The starting design was an 89-residue minibinder that laid its second and third helices against a largely helical surface of its target, an antitoxin Xre/MbcA/ParS-like toxin-binding domain-containing protein from Andreprevotia.

Target sequence: MAHHLKILRIAQELDEQLADQPELRAELMMLAENAPHELLPWLNVVEHAESVLGDLHSAVAWFRNPESTLNGATPASLLYQPDGVELAQTILTKMQQKKRF

Starting binder sequence: SKKKKFMKAKVKTMLKTVKKLIKKLEKDPKDEEGREILKELKELKEIMKEFLDKIDDGPEEKIRFIFRVISAIYPDLVEEYRRYRRRRR

Predicted structure:
């Protein structure tokens, strides 16, 4: 599947997947309004998380739950940081490498 | 209402361009890369049409989110098309 097609599908499904996560949903909406140039990079992070974790539900769960490499902070907290996309992608790449073993 | 008018106008303009690029590729789809770009343009076209069809009745927050997604993908896909054209000329 072409990269943009996966991103478009994720964007359409994400509203339903965040229905029980109103705080994360609000943060994503604020990102889209206040930093629109960051929207596509973060949707790429979601796509990567879906690929590593198996489905979009698991990707959303990863965002909302404490992450050991972040000293107990959630990946969602990275939405507020300038290097957040890079760090999130690094975490997911390391998770992907560990699953091979 | 004023925000909806703005979003409609922007998406209609983008849709016109996407339709034009589709017609150009359908006349001369030369390889797998061109066929993949065509597939992406057609999907973006359908999402833009659905957006315009549903904008007056949908929840405003969801409509604004989809508008931002369209606005982010559109320039990236147009640039991918332009790079494809340059490599083949």
């Amino acid at each position: 599947m072409a990269h943009h097609l996966k991103i478009l599908r994720i964007a359409q499904e994400l509203d339903e997947q965040l229905a029980d996560q109103p705080e994360l949903r609000a943060e994503l909406m604020m990102l889209a309004e206040n930093a629109p140039h960051e929207l596509l990079p973060w949707l790429n992070v979601v796509e990567h998380a879906e690929s590593v974790l198996g489905d979009l539900h698991s990707a959303v769960a990863w965002f909302r739950n404490p992450e050991s490499t972040l000293n107990g902070a959630t990946p969602a907290s990275l939405l507020y940081q300038p290097d957040g996309v890079e760090l999130a992608q690094t975490i997911l790449t390391k998770m992907q490498q560990k699953k091979r073993f | 209402s004023k925000k909806k008018k703005f979003m409609k106008a922007k998406v209609k303009t983008m849709l016109k361009t996407v339709k034009k690029l589709i017609k150009k590729l359908e006349k001369d789809p030369k390889d797998e890369e061109g066929r993949e770009i065509l597939k992406e343009l057609k999907e973006l076209k359908e999402i833009m049409k659905e957006f315009l069809d549903k904008i007056d009745d949908g929840p405003e927050e969801k409509i604004r989110f989809i508008f931002r997604v369209i606005s982010a993908i559109y320039p990236d896909l147009v640039e991918e098309y332009r790079r494809y054209r340059r490599r083949r000329r």

On the binder's second helix, Glu40 hydrogen-bonded to target His4, while Glu43 and Ile47 rested against target Leu5 and Leu8, respectively. On the third, Phe65, Val69 and Ile73 formed a nonpolar stripe, flanked by salt bridges from Glu61 to target Arg25 and from Arg64 and Arg68 to target Glu33. All structures and effects on binding described here were computed rather than measured.

## Position 47

Valine in place of Ile47 gave stronger predicted binding than the starting design. The shorter side chain kept its contact with target Leu8 but left target Gln12. Binder Leu44 now also reached that leucine, and binder Lys62 met target Asp15, although Arg68 lost a hydrogen bond to the target backbone. Removing one carbon may have let the helices settle together. The mutation was kept.

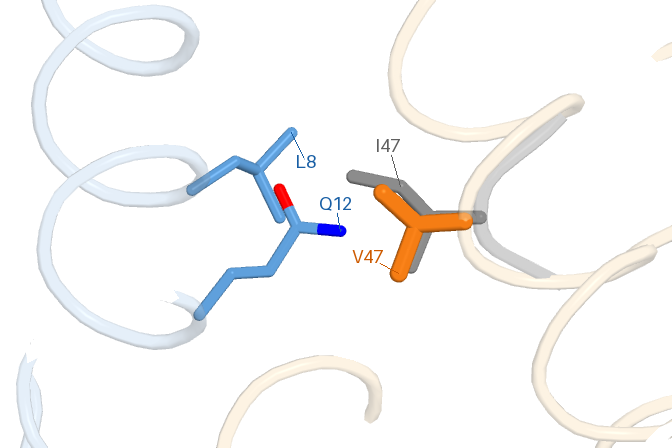
Valine (orange) in place of Ile47 (gray), with target Leu8 and Gln12 in blue. Each close-up shows one of several predicted models, with close polar atoms joined by dashes; the discussion ignores those that don't recur across predictions.

## Positions 68 and 74

The mutant with histidine in place of both Arg68 and Tyr74 was predicted to be better able to bind. On the third helix, His68 gave up the salt bridge to target Glu33 but lay against that residue and hydrogen-bonded to the backbone of target Ala32. Position 74 had no persistent contact before or after, making His68 the likelier contributor, though neither was tested alone. Both were carried forward.

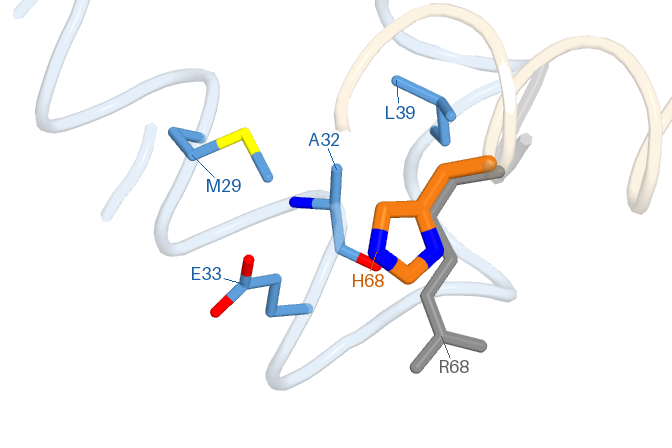
Histidine in place of Arg68, with target Met29, Ala32, Glu33 and Leu39.

## Positions 62 and 64

Taken as a pair, aspartate in place of Lys62 and methionine in place of Arg64 appeared to favor modelled binding. Both new residues only grazed the target, and the salt bridges from Arg64 and Glu61 disappeared. Instead, Glu61 formed a backbone hydrogen bond with target Arg25, and binder Ile66 reached target Asp15. A reseating of the third helix may have outweighed the lost charge pairs. Both mutations were retained.

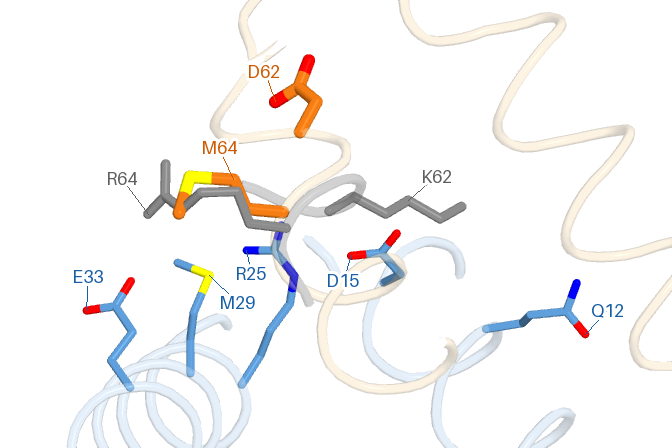
Methionine in place of Arg64 and aspartate in place of Lys62, with target Asp15, Arg25, Met29 and Glu33.

## Positions 36 and 73

Introducing arginine in place of Glu36 and threonine in place of Ile73 brought a steep decline in predicted binding, and the binder could no longer be placed reliably. Glu36 had been peripheral, whereas Ile73 had nestled among target His4, Ile7, Leu8 and Leu40. A hydroxyl in that mostly nonpolar setting was plausibly costly, but the charge reversal could also have mattered. Neither was kept.

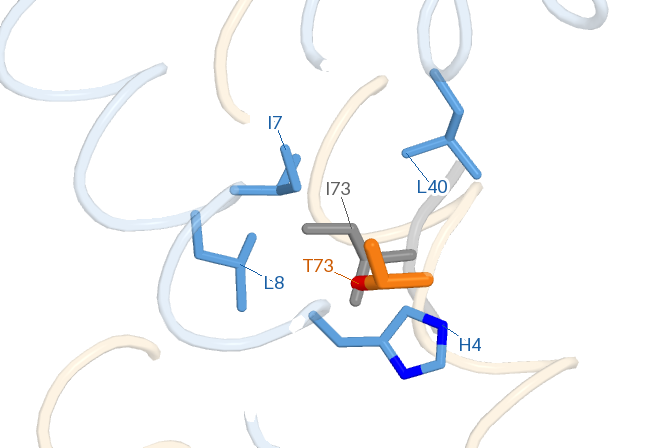
Threonine in place of Ile73, with target His4, Ile7, Leu8 and Leu40.

## Position 66

Against the best design so far, tyrosine in place of Ile66 gave much weaker computed binding and was discarded. Isoleucine had covered target Ala11, Gln12 and Asp15; tyrosine hydrogen-bonded to the aspartate but left the alanine. Binder Glu61 lost its hydrogen bond, and binder Asp62 came close to the like charge of target Asp15, suggesting that the large ring disturbed its surroundings.

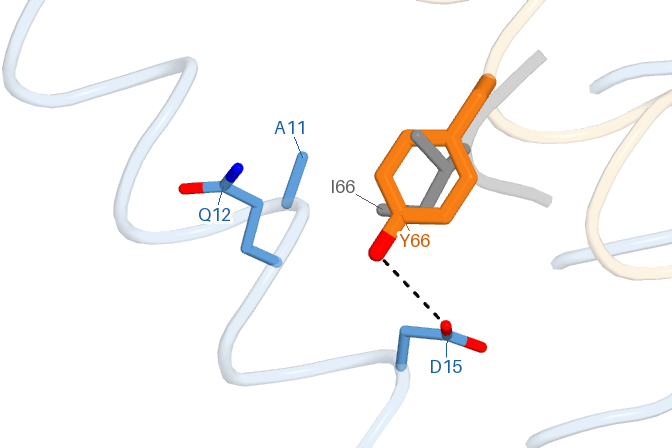
Tyrosine in place of Ile66, with target Ala11, Gln12 and Asp15.

## Isoleucine at position 69

Isoleucine in place of Val69 was expected to leave the binder far less able to bind. This central side chain kept target Ala11 and added target Leu39 and Leu43, but binder Ile66 and Ala72 lost contacts, and binder Asp62 again approached target Asp15. One extra carbon seemed to gain local packing at its neighbors' expense, and valine stayed.

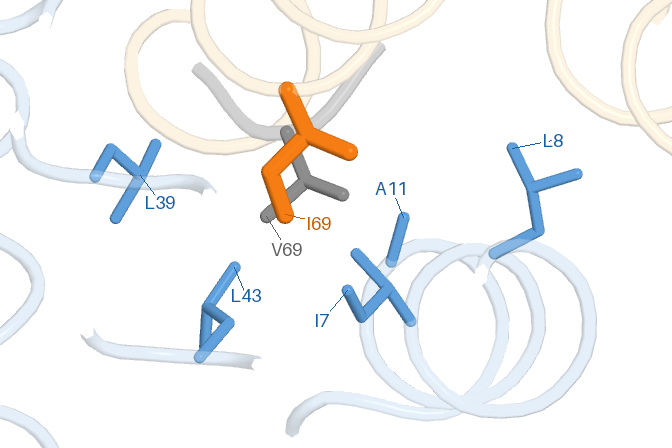
Isoleucine in place of Val69, with target Ala11, Leu39 and Leu43.

## Positions 66 and 72

Together, leucine in place of Ile66 and isoleucine in place of Ala72 appeared to disfavor modelled binding strongly. Leu66 held only target Gln12, while position 72 traded target Leu40 for Pro36, and binder Glu61 lost its hydrogen bond. Either altered branching at 66 or added bulk at 72 could have unsettled the helix. Both were dropped.

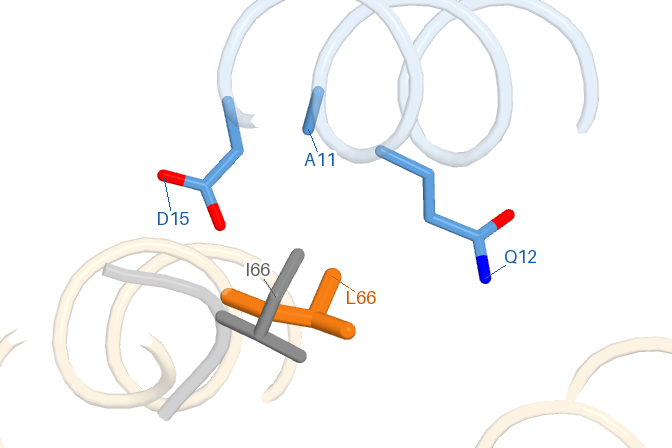
Leucine in place of Ile66, with target Ala11, Gln12 and Asp15.

## Tyrosine at position 69

With tyrosine in place of Val69 came a large fall in predicted binding. No dependable bound arrangement emerged, so new contacts could not be assessed. Valine had faced the small target Ala11, and the result with isoleucine likewise suggested little spare room there. The mutant was set aside.

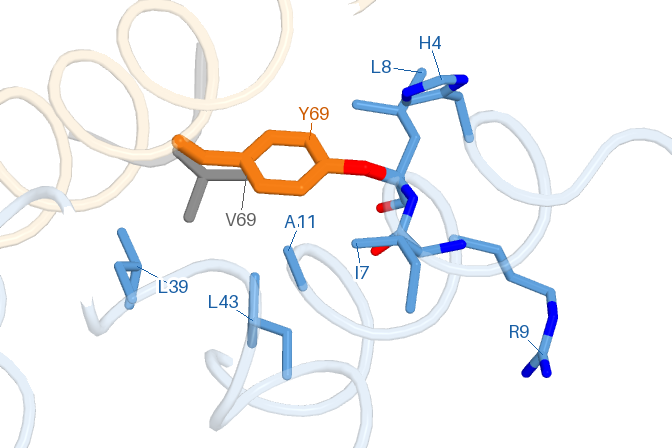
Tyrosine in place of Val69, with target Ile7, Leu8, Ala11, Leu39 and Leu43.

## Position 43

Threonine in place of Glu43 gave weaker predicted binding than the best design so far. Glutamate had by now spanned target Leu5 and Leu8, presumably using the nonpolar stem beneath its charge, whereas the shorter threonine reached only the first. New contacts from binder Met64 and Val69 apparently did not compensate, and glutamate was retained.

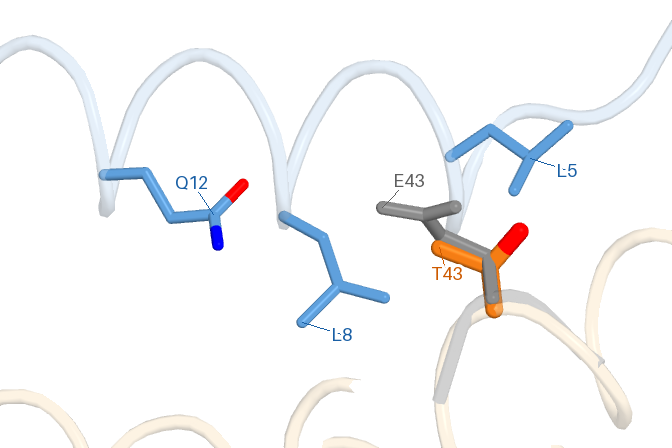
Threonine in place of Glu43, with target Leu5, Leu8 and Gln12.

## Positions 40 and 68

The mutant carrying leucine in place of Glu40 and aspartate in place of His68 was computed to be much less able to bind, with no trustworthy placement on the target. Glu40 had hydrogen-bonded to the backbone of target His3 and His4 and to the latter's side chain, which a leucine side chain cannot do. Asp68 would also have put negative charge beside target Glu33. Either could explain the loss, and neither was kept.

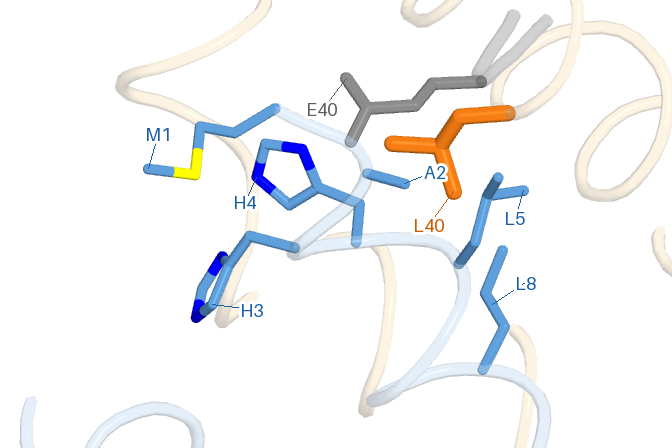
Leucine in place of Glu40, laid onto the earlier design's pose, with target Ala2, His3, His4 and Leu5.

## Positions 36 and 80

In combination, serine in place of Glu36 and leucine in place of Glu80 appeared neutral for predicted binding. The glutamates had only brushed target Ala2 and His4, respectively, and their replacements made no lasting contact. These edge positions probably contributed little, and the pair was not adopted.

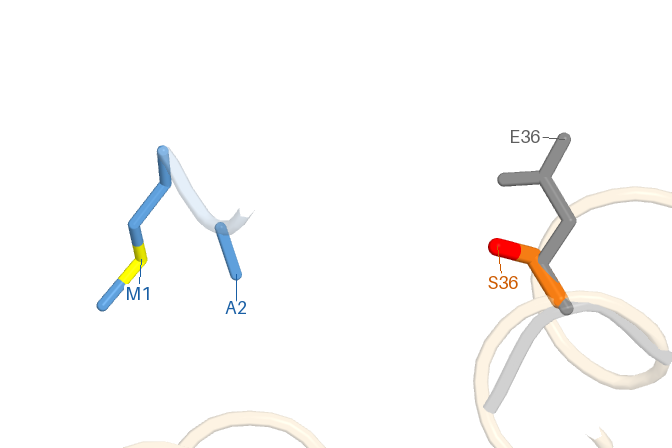
Serine in place of Glu36, with target Met1 and Ala2.

## Position 64

Introducing tryptophan in place of Met64 lowered modelled binding. The ring lay against target Met29, which methionine had only skimmed, but binder Phe65 lost that same partner and binder Asp76 lost its hydrogen bond to target His4. Tryptophan may have competed with its neighbor for space, and it was rejected.

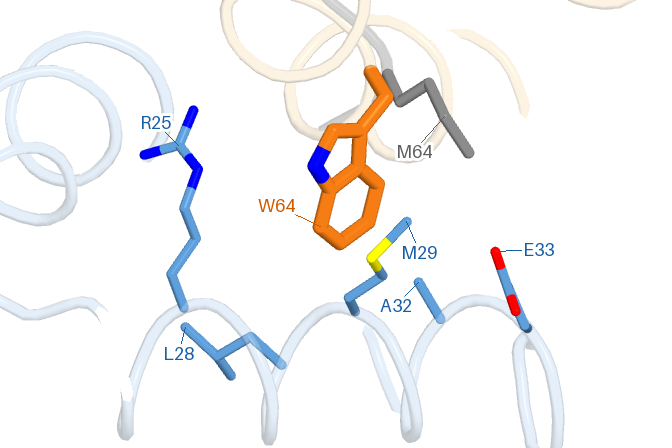
Tryptophan in place of Met64, with target Arg25, Leu28, Met29 and Glu33.

## Glutamine at position 80

Glutamine in place of Glu80 was predicted to be about equivalent to the best design so far. Both side chains made only glancing contact near target His4, suggesting that the charge was dispensable. The mutation was not carried forward.

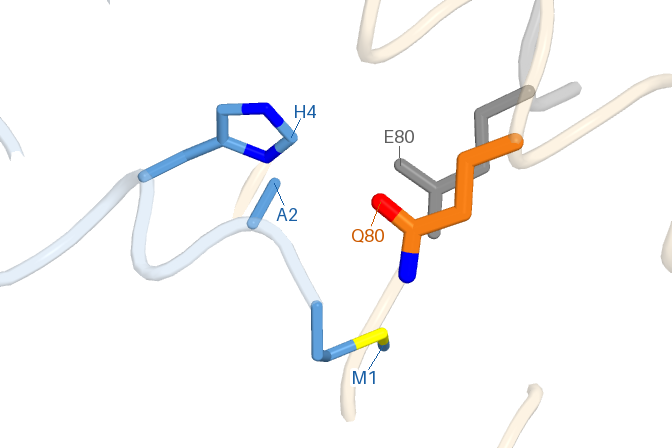
Glutamine in place of Glu80, with target Met1, Ala2 and His4.

## Position 47 revisited

Tyrosine in place of Val47 was expected to leave the binder less able to bind. Like the original isoleucine, it touched both target Leu8 and Gln12. Binder Ile66 lost that glutamine, Phe65 lost target Leu28, and binder Asp62 neared target Asp15. Valine, the smallest of the three residues tried, seemed to fit best and remained.

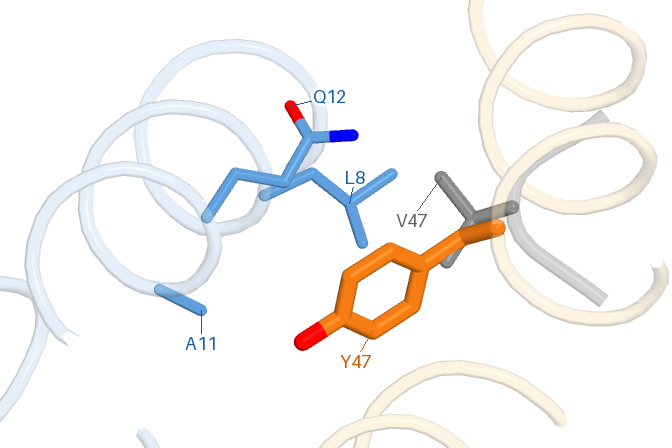
Tyrosine in place of Val47, with target Leu8, Ala11 and Gln12.

## Positions 72, 75 and 76

Taken together, glutamine in place of Ala72, lysine in place of Pro75 and glutamate in place of Asp76 appeared to favor computed binding. Gln72 spanned target Pro36 and Leu40, whereas alanine and isoleucine had each reached only one. The longer Glu76 kept the hydrogen bond to target His4 and added target Leu40. Lys75 made no regular contact, though removing proline may have steadied the third helix. All three were kept, with their separate contributions unresolved.

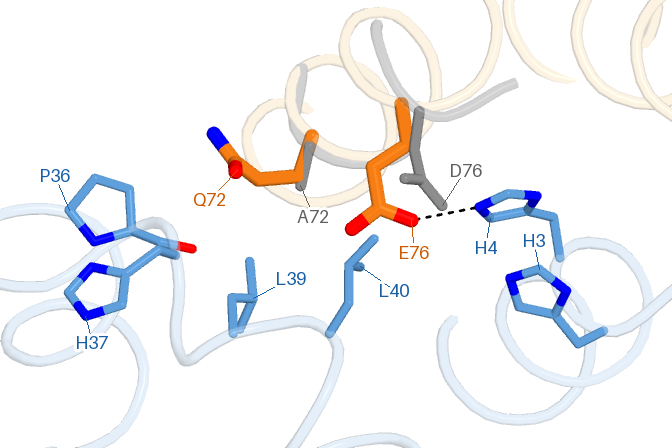
Glutamine in place of Ala72 and glutamate in place of Asp76, with target His4, Pro36 and Leu40.

## Position 73

Introducing valine in place of Ile73 improved predicted binding, and it was adopted. It touched the same target His4, Leu8 and Leu40, while binder Leu44 regained a contact with target Leu8 lost in the preceding step, perhaps through a closer fit. Valine resembles threonine in shape, so small size alone was unlikely to explain the earlier threonine-containing mutant.

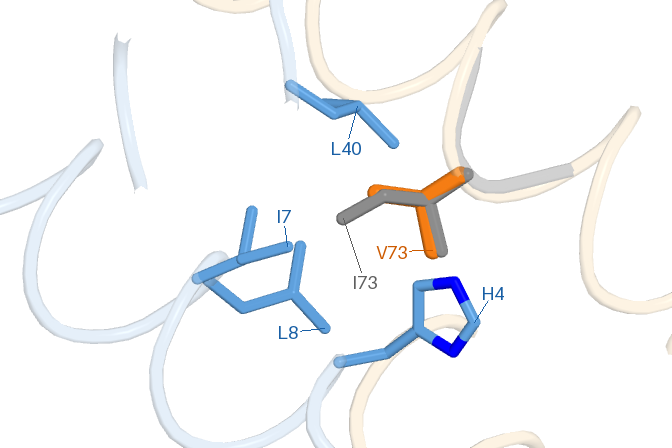
Valine in place of Ile73, with target His4, Ile7, Leu8 and Leu40.

## Position 50

Lysine in place of Glu50 roughly matched the best design so far in computed binding. A hydrogen bond from the second helix to target Gln12 gave way to a marginal contact, implying that the bond was worth little, as is common where water can substitute. Glutamate stayed.

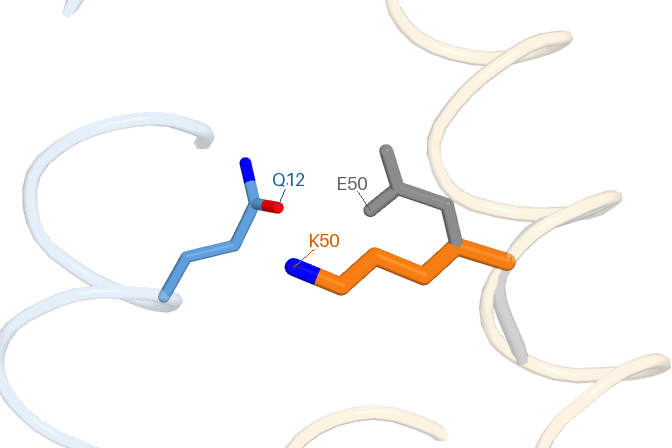
Lysine in place of Glu50, with target Gln12.

## Position 14

Glutamate in place of Met14 was predicted to leave the binder about as able to bind. Neither residue engaged the target from this site on the first helix, and extra contacts by binder Phe65 brought no evident benefit. The mutation was not kept.

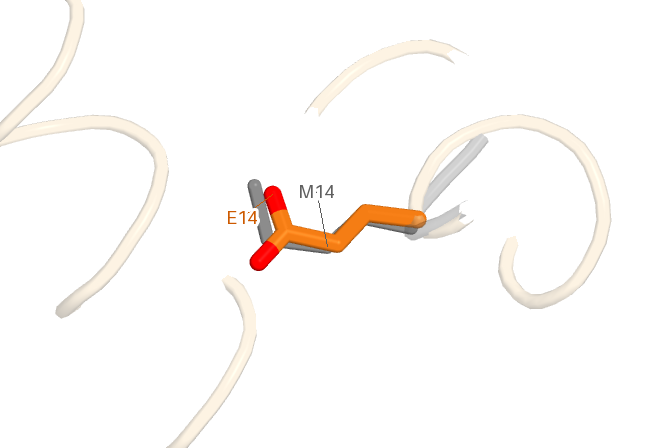
Glutamate in place of Met14, with no target residue near enough to be drawn.

## Threonine at position 80

On its own, threonine in place of Glu80 appeared neutral for modelled binding and was not adopted. The faint contact with target His4 vanished, consistent with the tolerance already seen for leucine and glutamine.

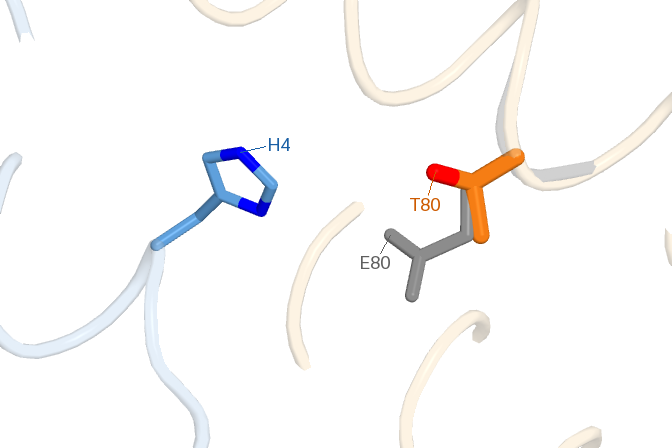
Threonine in place of Glu80, with target His4.

## The resulting design and the target's preferences

The best design overall was the one completed by valine in place of Ile73. It also carried Val47, Asp62, Met64, His68, Gln72, His74, Lys75 and Glu76, and was predicted to bind far better than the starting design, through a confidently modelled interface.

Final binder sequence: SKKKKFMKAKVKTMLKTVKKLIKKLEKDPKDEEGREILKELKELKEVMKEFLDKIDDGPEEDIMFIFHVISQVHKELVEEYRRYRRRRR

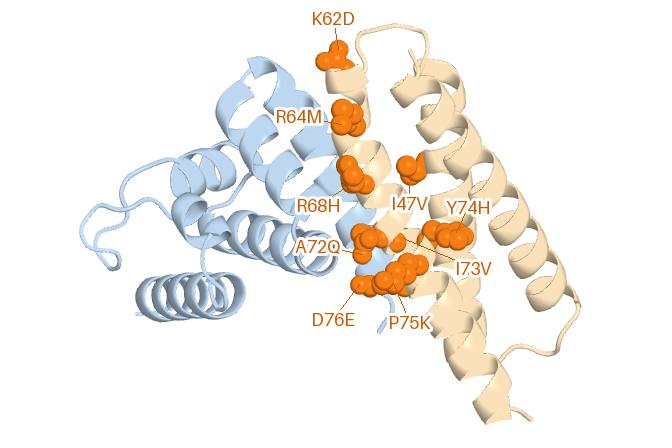
The final complex, with the target pale blue, the binder pale orange and side chains that differ from the start as orange spheres.

The predictions favored a compact nonpolar core facing target Leu8 and Ala11: valines at binder positions 47, 69 and 73, with Leu44, Ile66 and the aromatic Phe65. Leu44 and Phe65 were never varied, so their roles rested on contacts alone. Around this core, the favored design used longer polar side chains. Glu40 and Glu76 hydrogen-bonded to target His4, Glu43 lay across target Leu5 and Leu8, and Gln72 covered target Pro36 and Leu40. Met64 and His68 met target Met29, and Asp62 formed a salt bridge with target Arg25, although each of these three arrived alongside another mutation.

Binder positions 14, 50 and 80 tolerated the replacements tried. The predictions argued against enlarging 47 or 69, placing large rings at 64 or 66, or shortening 43. Less directly, they cautioned against leucine at 66, a polar group at 73, an acid at 68, losing the hydrogen bonds at 40, or pressing binder Asp62 toward target Asp15. Above all, they favored side chains that filled their own space while leaving their neighbors in contact with the target.